Side-chain replacements in a nanobody against a Streptomyces LexA family protein

The target was a LexA family protein from Streptomyces: MRQNSNKISTGVTANHRVEYLTSRQEEILRYIRLAITDQGDAPTVAEIAEQVGLRPSSVHYQLCELETKGAIVRAPGRARGIRLT

The starting nanobody, numbered sequentially rather than by an antibody scheme, was: EVQLVESGGGVVQPGGSLRLSCAASGFISRIPNWYWYRQAAGIERELIASITFFGRTKYVDSVKGRFTISRDNSENTMYLQMNSLRAEDTGLYYCARGTARLRGGRPTVDYWGQGTLVTVSS

Computed backbone of the complex, before any changes:
Amino acid sequence: MRQNSNKISTGVTANHRVEYLTSRQEEILRYIRLAITDQGDAPTVAEIAEQVGLRPSSVHYQLCELETKGAIVRAPGRARGIRLT
Amino acid sequence: EVQLVESGGGVVQPGGSLRLSCAASGFISRIPNWYWYRQAAGIERELIASITFFGRTKYVDSVKGRFTISRDNSENTMYLQMNSLRAEDTGLYYCARGTARLRGGRPTVDYWGQGTLVTVSS
Repeated sequence: MRQNSNKISTGVTANHRVEYLTSRQEEILRYIRLAITDQGDAPTVAEIAEQVGLRPSSVHYQLCELETKGAIVRAPGRARGIRLT
Repeated sequence: EVQLVESGGGVVQPGGSLRLSCAASGFISRIPNWYWYRQAAGIERELIASITFFGRTKYVDSVKGRFTISRDNSENTMYLQMNSLRAEDTGLYYCARGTARLRGGRPTVDYWGQGTLVTVSS
């Protein structure tokens, strides 16, 4: 095995394996982080929808993706239950 | 103390254009949404345009296609370009800011400007 393939794999693995977020998901995560930092609490689905210009169902999908990718966790049944990991 | 100062209002003929500005001073939240409201005589203040922290814009139908909201974060300033003005656009125009919180599905406004008068008449 070539050392170059290990280096490529490590670099590609680090970039590709680690938490690939779409541009939309990065935007939502940044807003969540800023809302928690600036306002002391997580945004609701409705607030995210308004901020990024999505329907609530699309926000739910994106939050599921963010949770699957390990960027957030959610407390069930709570409007402001999003937490950063 | 946060202050919002509108400028650019005036008298213009129907079909004309105006550009409103709103400059903010003082400490302001890092996630500010900007709003333009207008109020005609005897009518409640109406939200007409908004721009979010991420640059998403919304307009009421009566101004869509004629008005454009924009912002300059480096100058802490918001603008409203008003084209194809009509008599019904006459009113007092307020800029407003909020933190993107919603109450009853409506924006929470934290700061209001004093308003700038727009008169569309021949």

All structures and binding outcomes described here were computed predictions, not measurements.

The first mutant was R to L at position 101, in CDR3. The arginine had hydrogen bonded to target Q39 and lain against target R80, despite their like charges. Computed against the starting design, the incumbent at this point, the replacement was negative for binding. No reliable pose emerged, so the reason is uncertain, but the arginine's polar contact may have been worth more than any relief from repulsion.

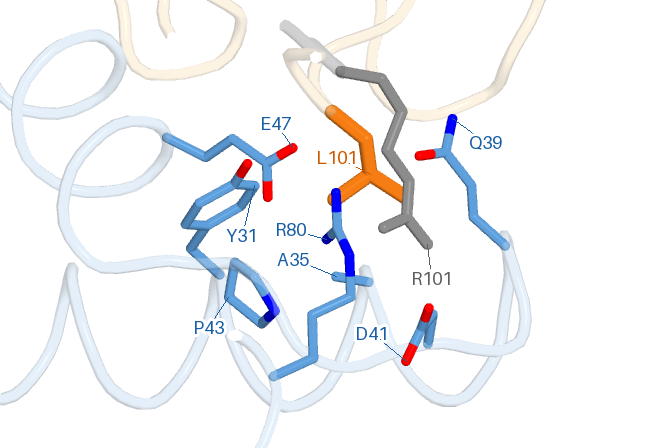
R to L at binder position 101, with the old side chain gray, the new one orange, and target residues including Q39, E47 and R80 blue. Here and below, any dashes link polar atoms that lie close in one sampled model; a bond that most other predictions lack is treated as absent in the text.

Consider next R to I at position 101, which removed the same contacts with target Q39 and R80. It worsened predicted binding, and again the complex could not be placed with confidence. Isoleucine, like leucine, has no side-chain hydrogen bond donor, which suggested that hydrophobic bulk was no substitute here.

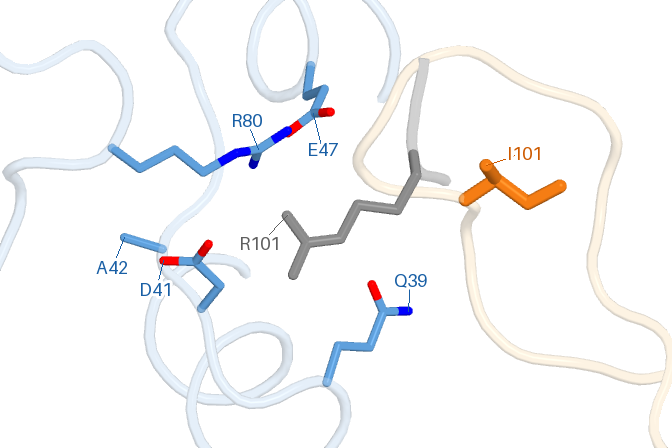
R to I at binder position 101, with target Q39, D41, A42, E47 and R80.

I to F at position 31 changed a CDR1 residue that had nestled against Y31, L34, A35 and D38 on a target helix. Modelled target engagement was comparable to the incumbent's, and the replacement was not kept. The phenylalanine made no consistent contact and binder F53 lost target L34, but binder R30 gained hydrogen bonds to target D38 and Q39, perhaps offsetting those losses.

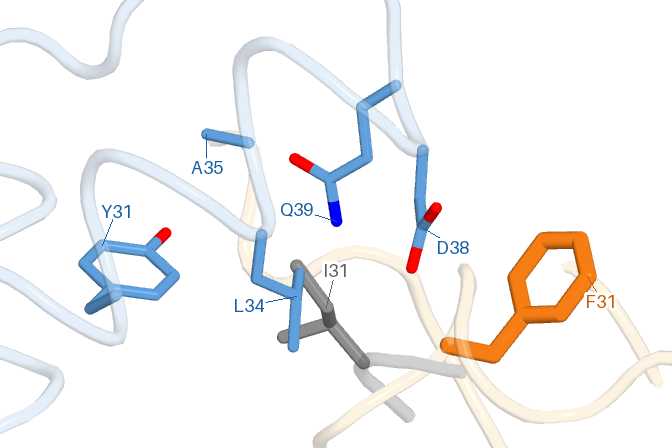
I to F at binder position 31, beside target Y31, L34, A35, D38 and Q39.

A double mutant combined I to H at position 31 with R to E at position 101, altering both that helix contact and the residue touching target Q39 and R80. The predicted verdict was destabilizing for binding, with no trustworthy pose. Glutamate might have suited target R80, but acidic target E47 was also nearby. Neither replacement could be blamed separately.

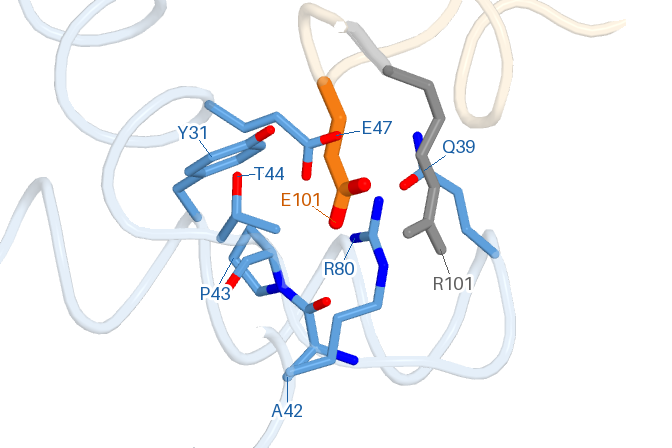
R to E at binder position 101, laid onto the earlier design's pose, with target residues including Q39, E47 and R80.

R to Q at position 30 was examined together with R to N at position 101. Binder R30 had only grazed target D38, while binder R101 had bonded to target Q39. Predicted binding was diminished, and the binding geometry was left uncertain. Asparagine is polar but lacks arginine's reach and charge, a plausible cause that this pairing could not isolate.

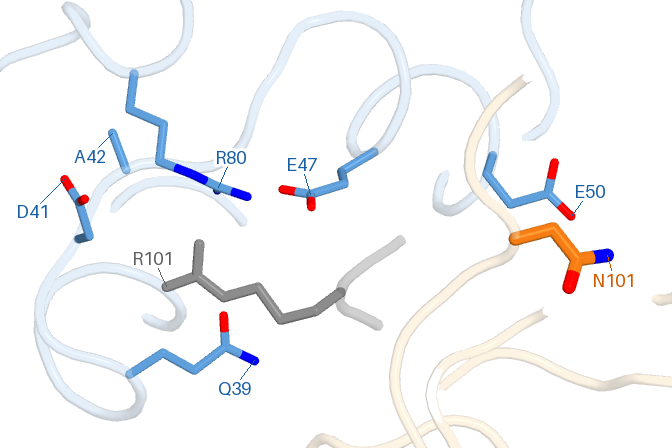
R to N at binder position 101, overlaid on the earlier design's pose, near target Q39, D41, E47 and R80.

Another mutant paired I to P at position 31 with L to E at position 102. The isoleucine had rested on the helix around target L34, and the CDR3 leucine on target A46 and E47, with a backbone hydrogen bond to the latter. Computed against the incumbent, the pair was negative for binding and gave no dependable pose. Proline may have distorted CDR1, glutamate may have been repelled by target E47, or both.

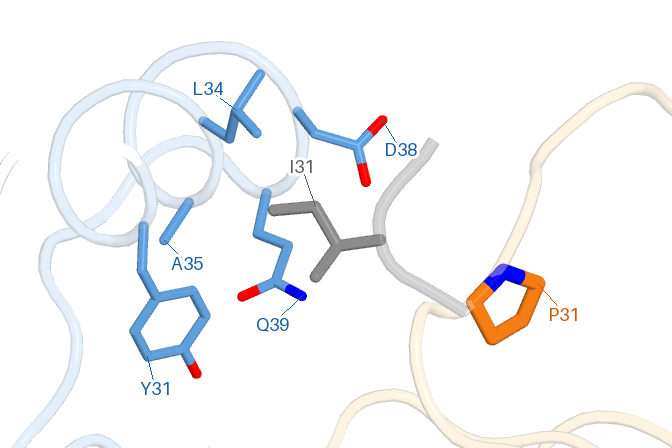
I to P at binder position 31, placed on the earlier design's pose, with target Y31, L34, A35, D38 and Q39.

Take F to E at position 54, in CDR2, where the ring had lain across target E27, R30, Y31 and Q51. This worsened predicted binding. There was no convincing pose to inspect, but placing a carboxylate beside target E27 was a likely liability.

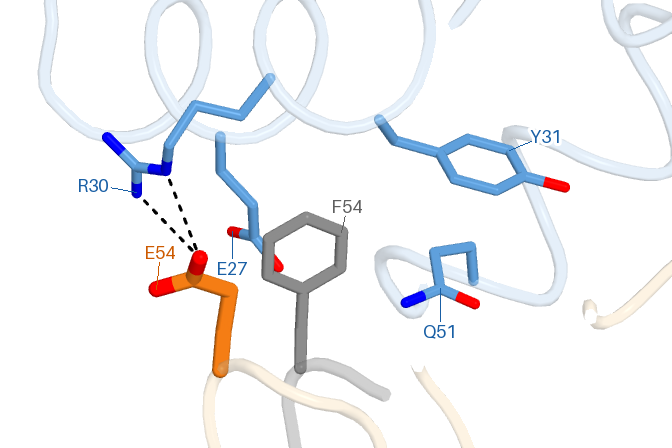
F to E at binder position 54, with target E27, R30, Y31 and Q51.

I to R at position 31 put a long, charged side chain where isoleucine had touched target Y31, L34, A35 and D38. Modelled engagement was reduced relative to the incumbent, and no pose was well defined. Although arginine could in principle pair with target D38, the rest of that patch is largely hydrophobic and probably accommodated a charge poorly.

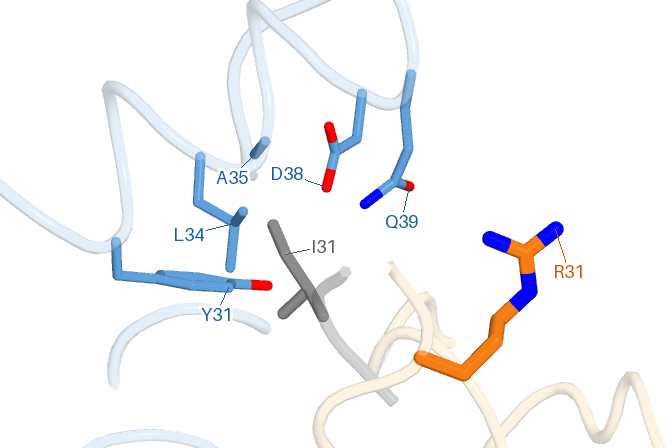
I to R at binder position 31, among target Y31, L34, A35, D38 and Q39.

The next change was F to L at position 53, a CDR2 residue that had leaned on target L34. The computed verdict was neutral for binding, so the incumbent stayed. Leucine only brushed target L34 and Q51, and binder I31 lost target D38. However, binder P32 now met target L34 and binder R30 met target D38, so neighbors seemed to compensate.

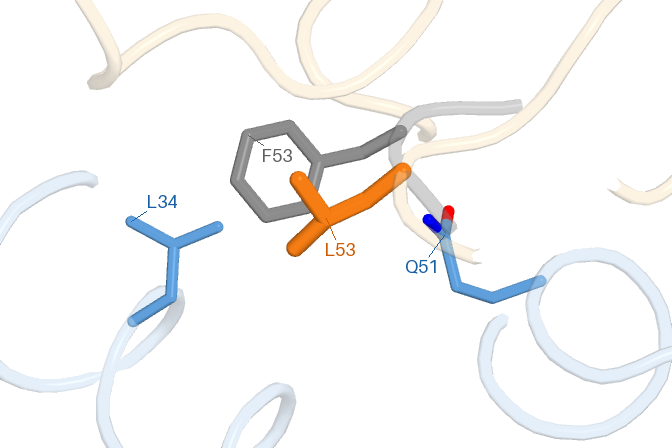
F to L at binder position 53, with target L34 and Q51.

R to S at position 30 was then examined, shortening the arginine that had skimmed target D38. Predicted binding was essentially unaffected, and the starting design remained the incumbent. Serine hydrogen bonded to target D38 through both backbone and side chain, while binder I31 lost touch with that residue. Such bonds compete with water, which may explain the lack of a net gain.

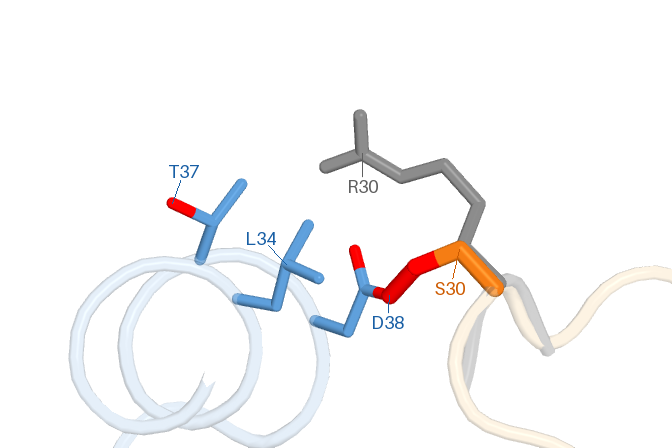
R to S at binder position 30, with target L34, T37 and D38.

T to P at position 99 altered a CDR3 residue that had sat against target Q39 and hydrogen bonded to it through the backbone. Computed against the incumbent, it was positive for binding and was carried forward. Proline kept the backbone bond, although binder I31 lost target D38. Binder A100 gained a backbone hydrogen bond to target Y31, and binder R101 gained a hydrogen bond to the backbone of target A42 and a salt bridge with target E47. Proline restricts the backbone, so it probably helped by positioning its neighbors.

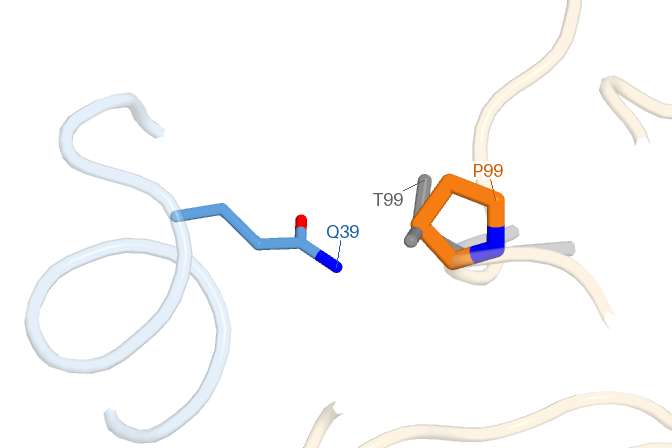
T to P at binder position 99, with target Q39.

On that background, consider R to Y at position 56, in CDR2, where the arginine was then touching target G53. It improved predicted binding, and this mutant became the incumbent. Tyrosine lay against target E27, V52 and G53 and hydrogen bonded to E27. The ring likely covered this surface better than a flexible arginine, with the hydroxyl a possible extra help.

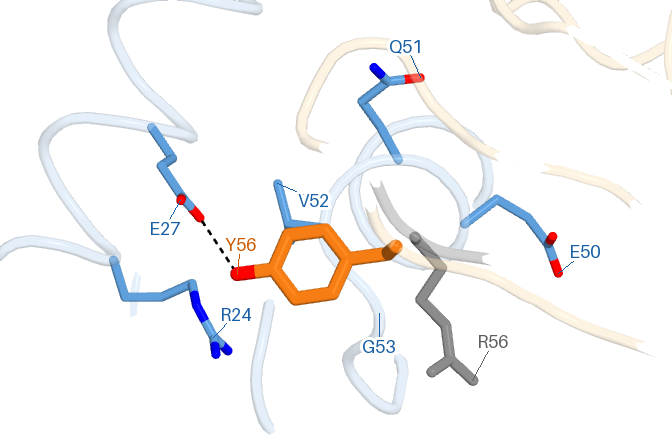
R to Y at binder position 56, with target residues including E27, V52 and G53.

F to T at position 54 removed the ring spanning target E27, R30, Y31 and Q51. Modelled engagement was comparable to the incumbent's, so phenylalanine stayed. Threonine contacted target E27, Q51 and V52 and hydrogen bonded to the Q51 backbone, while binder Y56 lost target E27 and binder I31 lost target Y31. The ring thus appeared dispensable, pointing to charge as the earlier problem with glutamate, though the backgrounds differed.

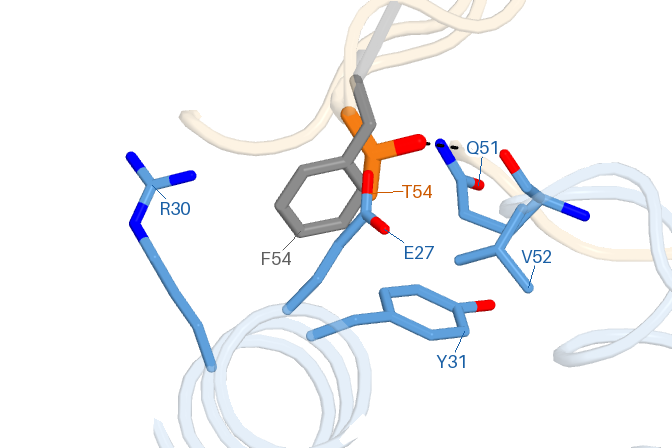
F to T at binder position 54, with target E27, R30, Y31, Q51 and V52.

T to V at position 108 exchanged a hydroxyl for a methyl group on a CDR3 residue with no persistent target contact. The predicted verdict was stabilizing for binding, and valine joined the incumbent. It made no lasting contact either, so the contacts did not explain the gain.

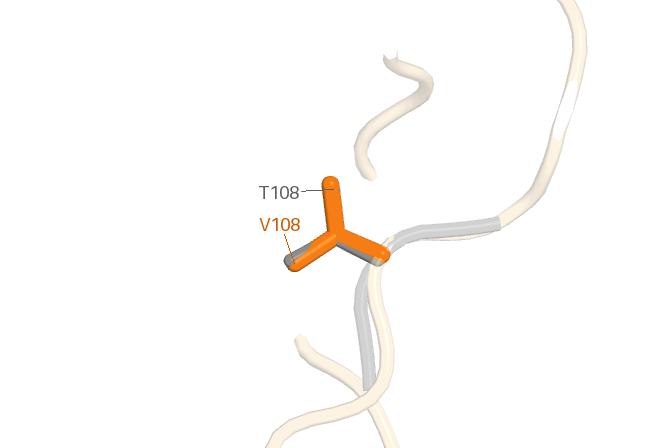
T to V at binder position 108, with no target residue near enough to draw.

P to N at position 32 was examined alongside F to V at position 54. The CDR1 proline had no regular contact, while the phenylalanine still covered target E27, R30, Y31 and Q51. Predicted binding was enhanced, and both replacements were kept. Asparagine found no stable partner, and valine fitted against target E27, Q51 and V52. Binder Y56 lost its contacts with target E27, suggesting its hydrogen bond was not essential, and binder R30 sat less snugly on target D38. A better fit for valine or a freer CDR1 could have been responsible, but neither was tested alone.

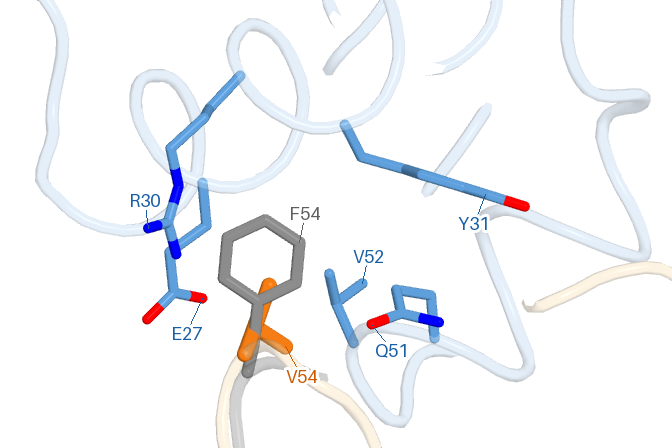
F to V at binder position 54, with target E27, R30, Y31, Q51 and V52.

L to F at position 102 enlarged a residue that had been lying against target A46, E47 and E50. Computed against the incumbent, it was negative for binding and was dropped. Phenylalanine kept the backbone hydrogen bond to target E47 and the contact with E50, but no longer rested on A46 or E47. Binder R101 also lost its close fit against target E47. The ring was probably too bulky to sit as leucine had.

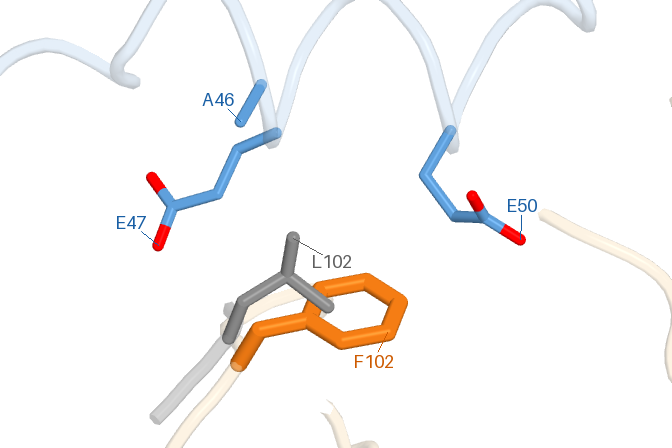
L to F at binder position 102, with target A46, E47 and E50.

The best design overall carried P to N at position 32, F to V at position 54, R to Y at position 56, T to P at position 99 and T to V at position 108. It ranked far above the start for predicted binding, with a confidently modelled interface.

Its sequence was: EVQLVESGGGVVQPGGSLRLSCAASGFISRINNWYWYRQAAGIERELIASITFVGYTKYVDSVKGRFTISRDNSENTMYLQMNSLRAEDTGLYYCARGPARLRGGRPVVDYWGQGTLVTVSS

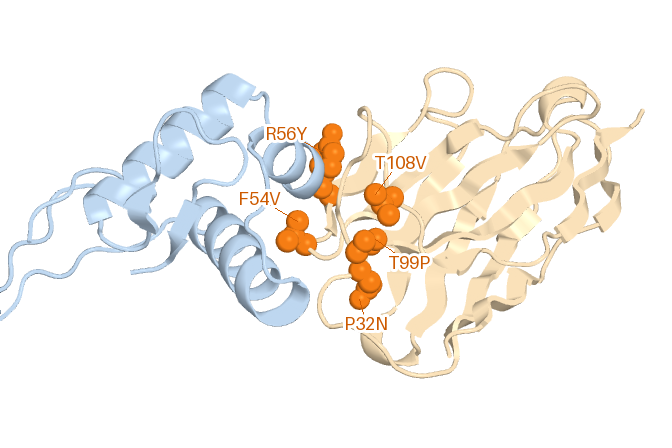
The whole final complex, with the target pale blue, the binder pale orange and side chains that differ from the start as orange spheres.

For this target, the predictions favored a CDR3 with proline at 99, arginine at 101 reaching target Q39, E47 and the backbone of D41 and A42, and leucine at 102 against target A46, E47 and E50. They favored hydrophobic side chains at binder positions 31 and 53 over target Y31 and L34, an uncharged residue at binder position 54, and tyrosine at 56 over target V52 and G53. Binder N33 and T52 hydrogen bonded to target Q51, and binder K58 paired with target E50, though none of these was varied. Binder position 30 tolerated serine, and valine was preferred at 108 for no visible reason.

The predictions argued against aliphatic replacements for binder R101, arginine at 31, glutamate at 54 and phenylalanine at 102. Histidine or proline at 31, glutamine at 30, glutamate or asparagine at 101 and glutamate at 102 appeared only in double mutants that fared worse, so the case against each was less certain.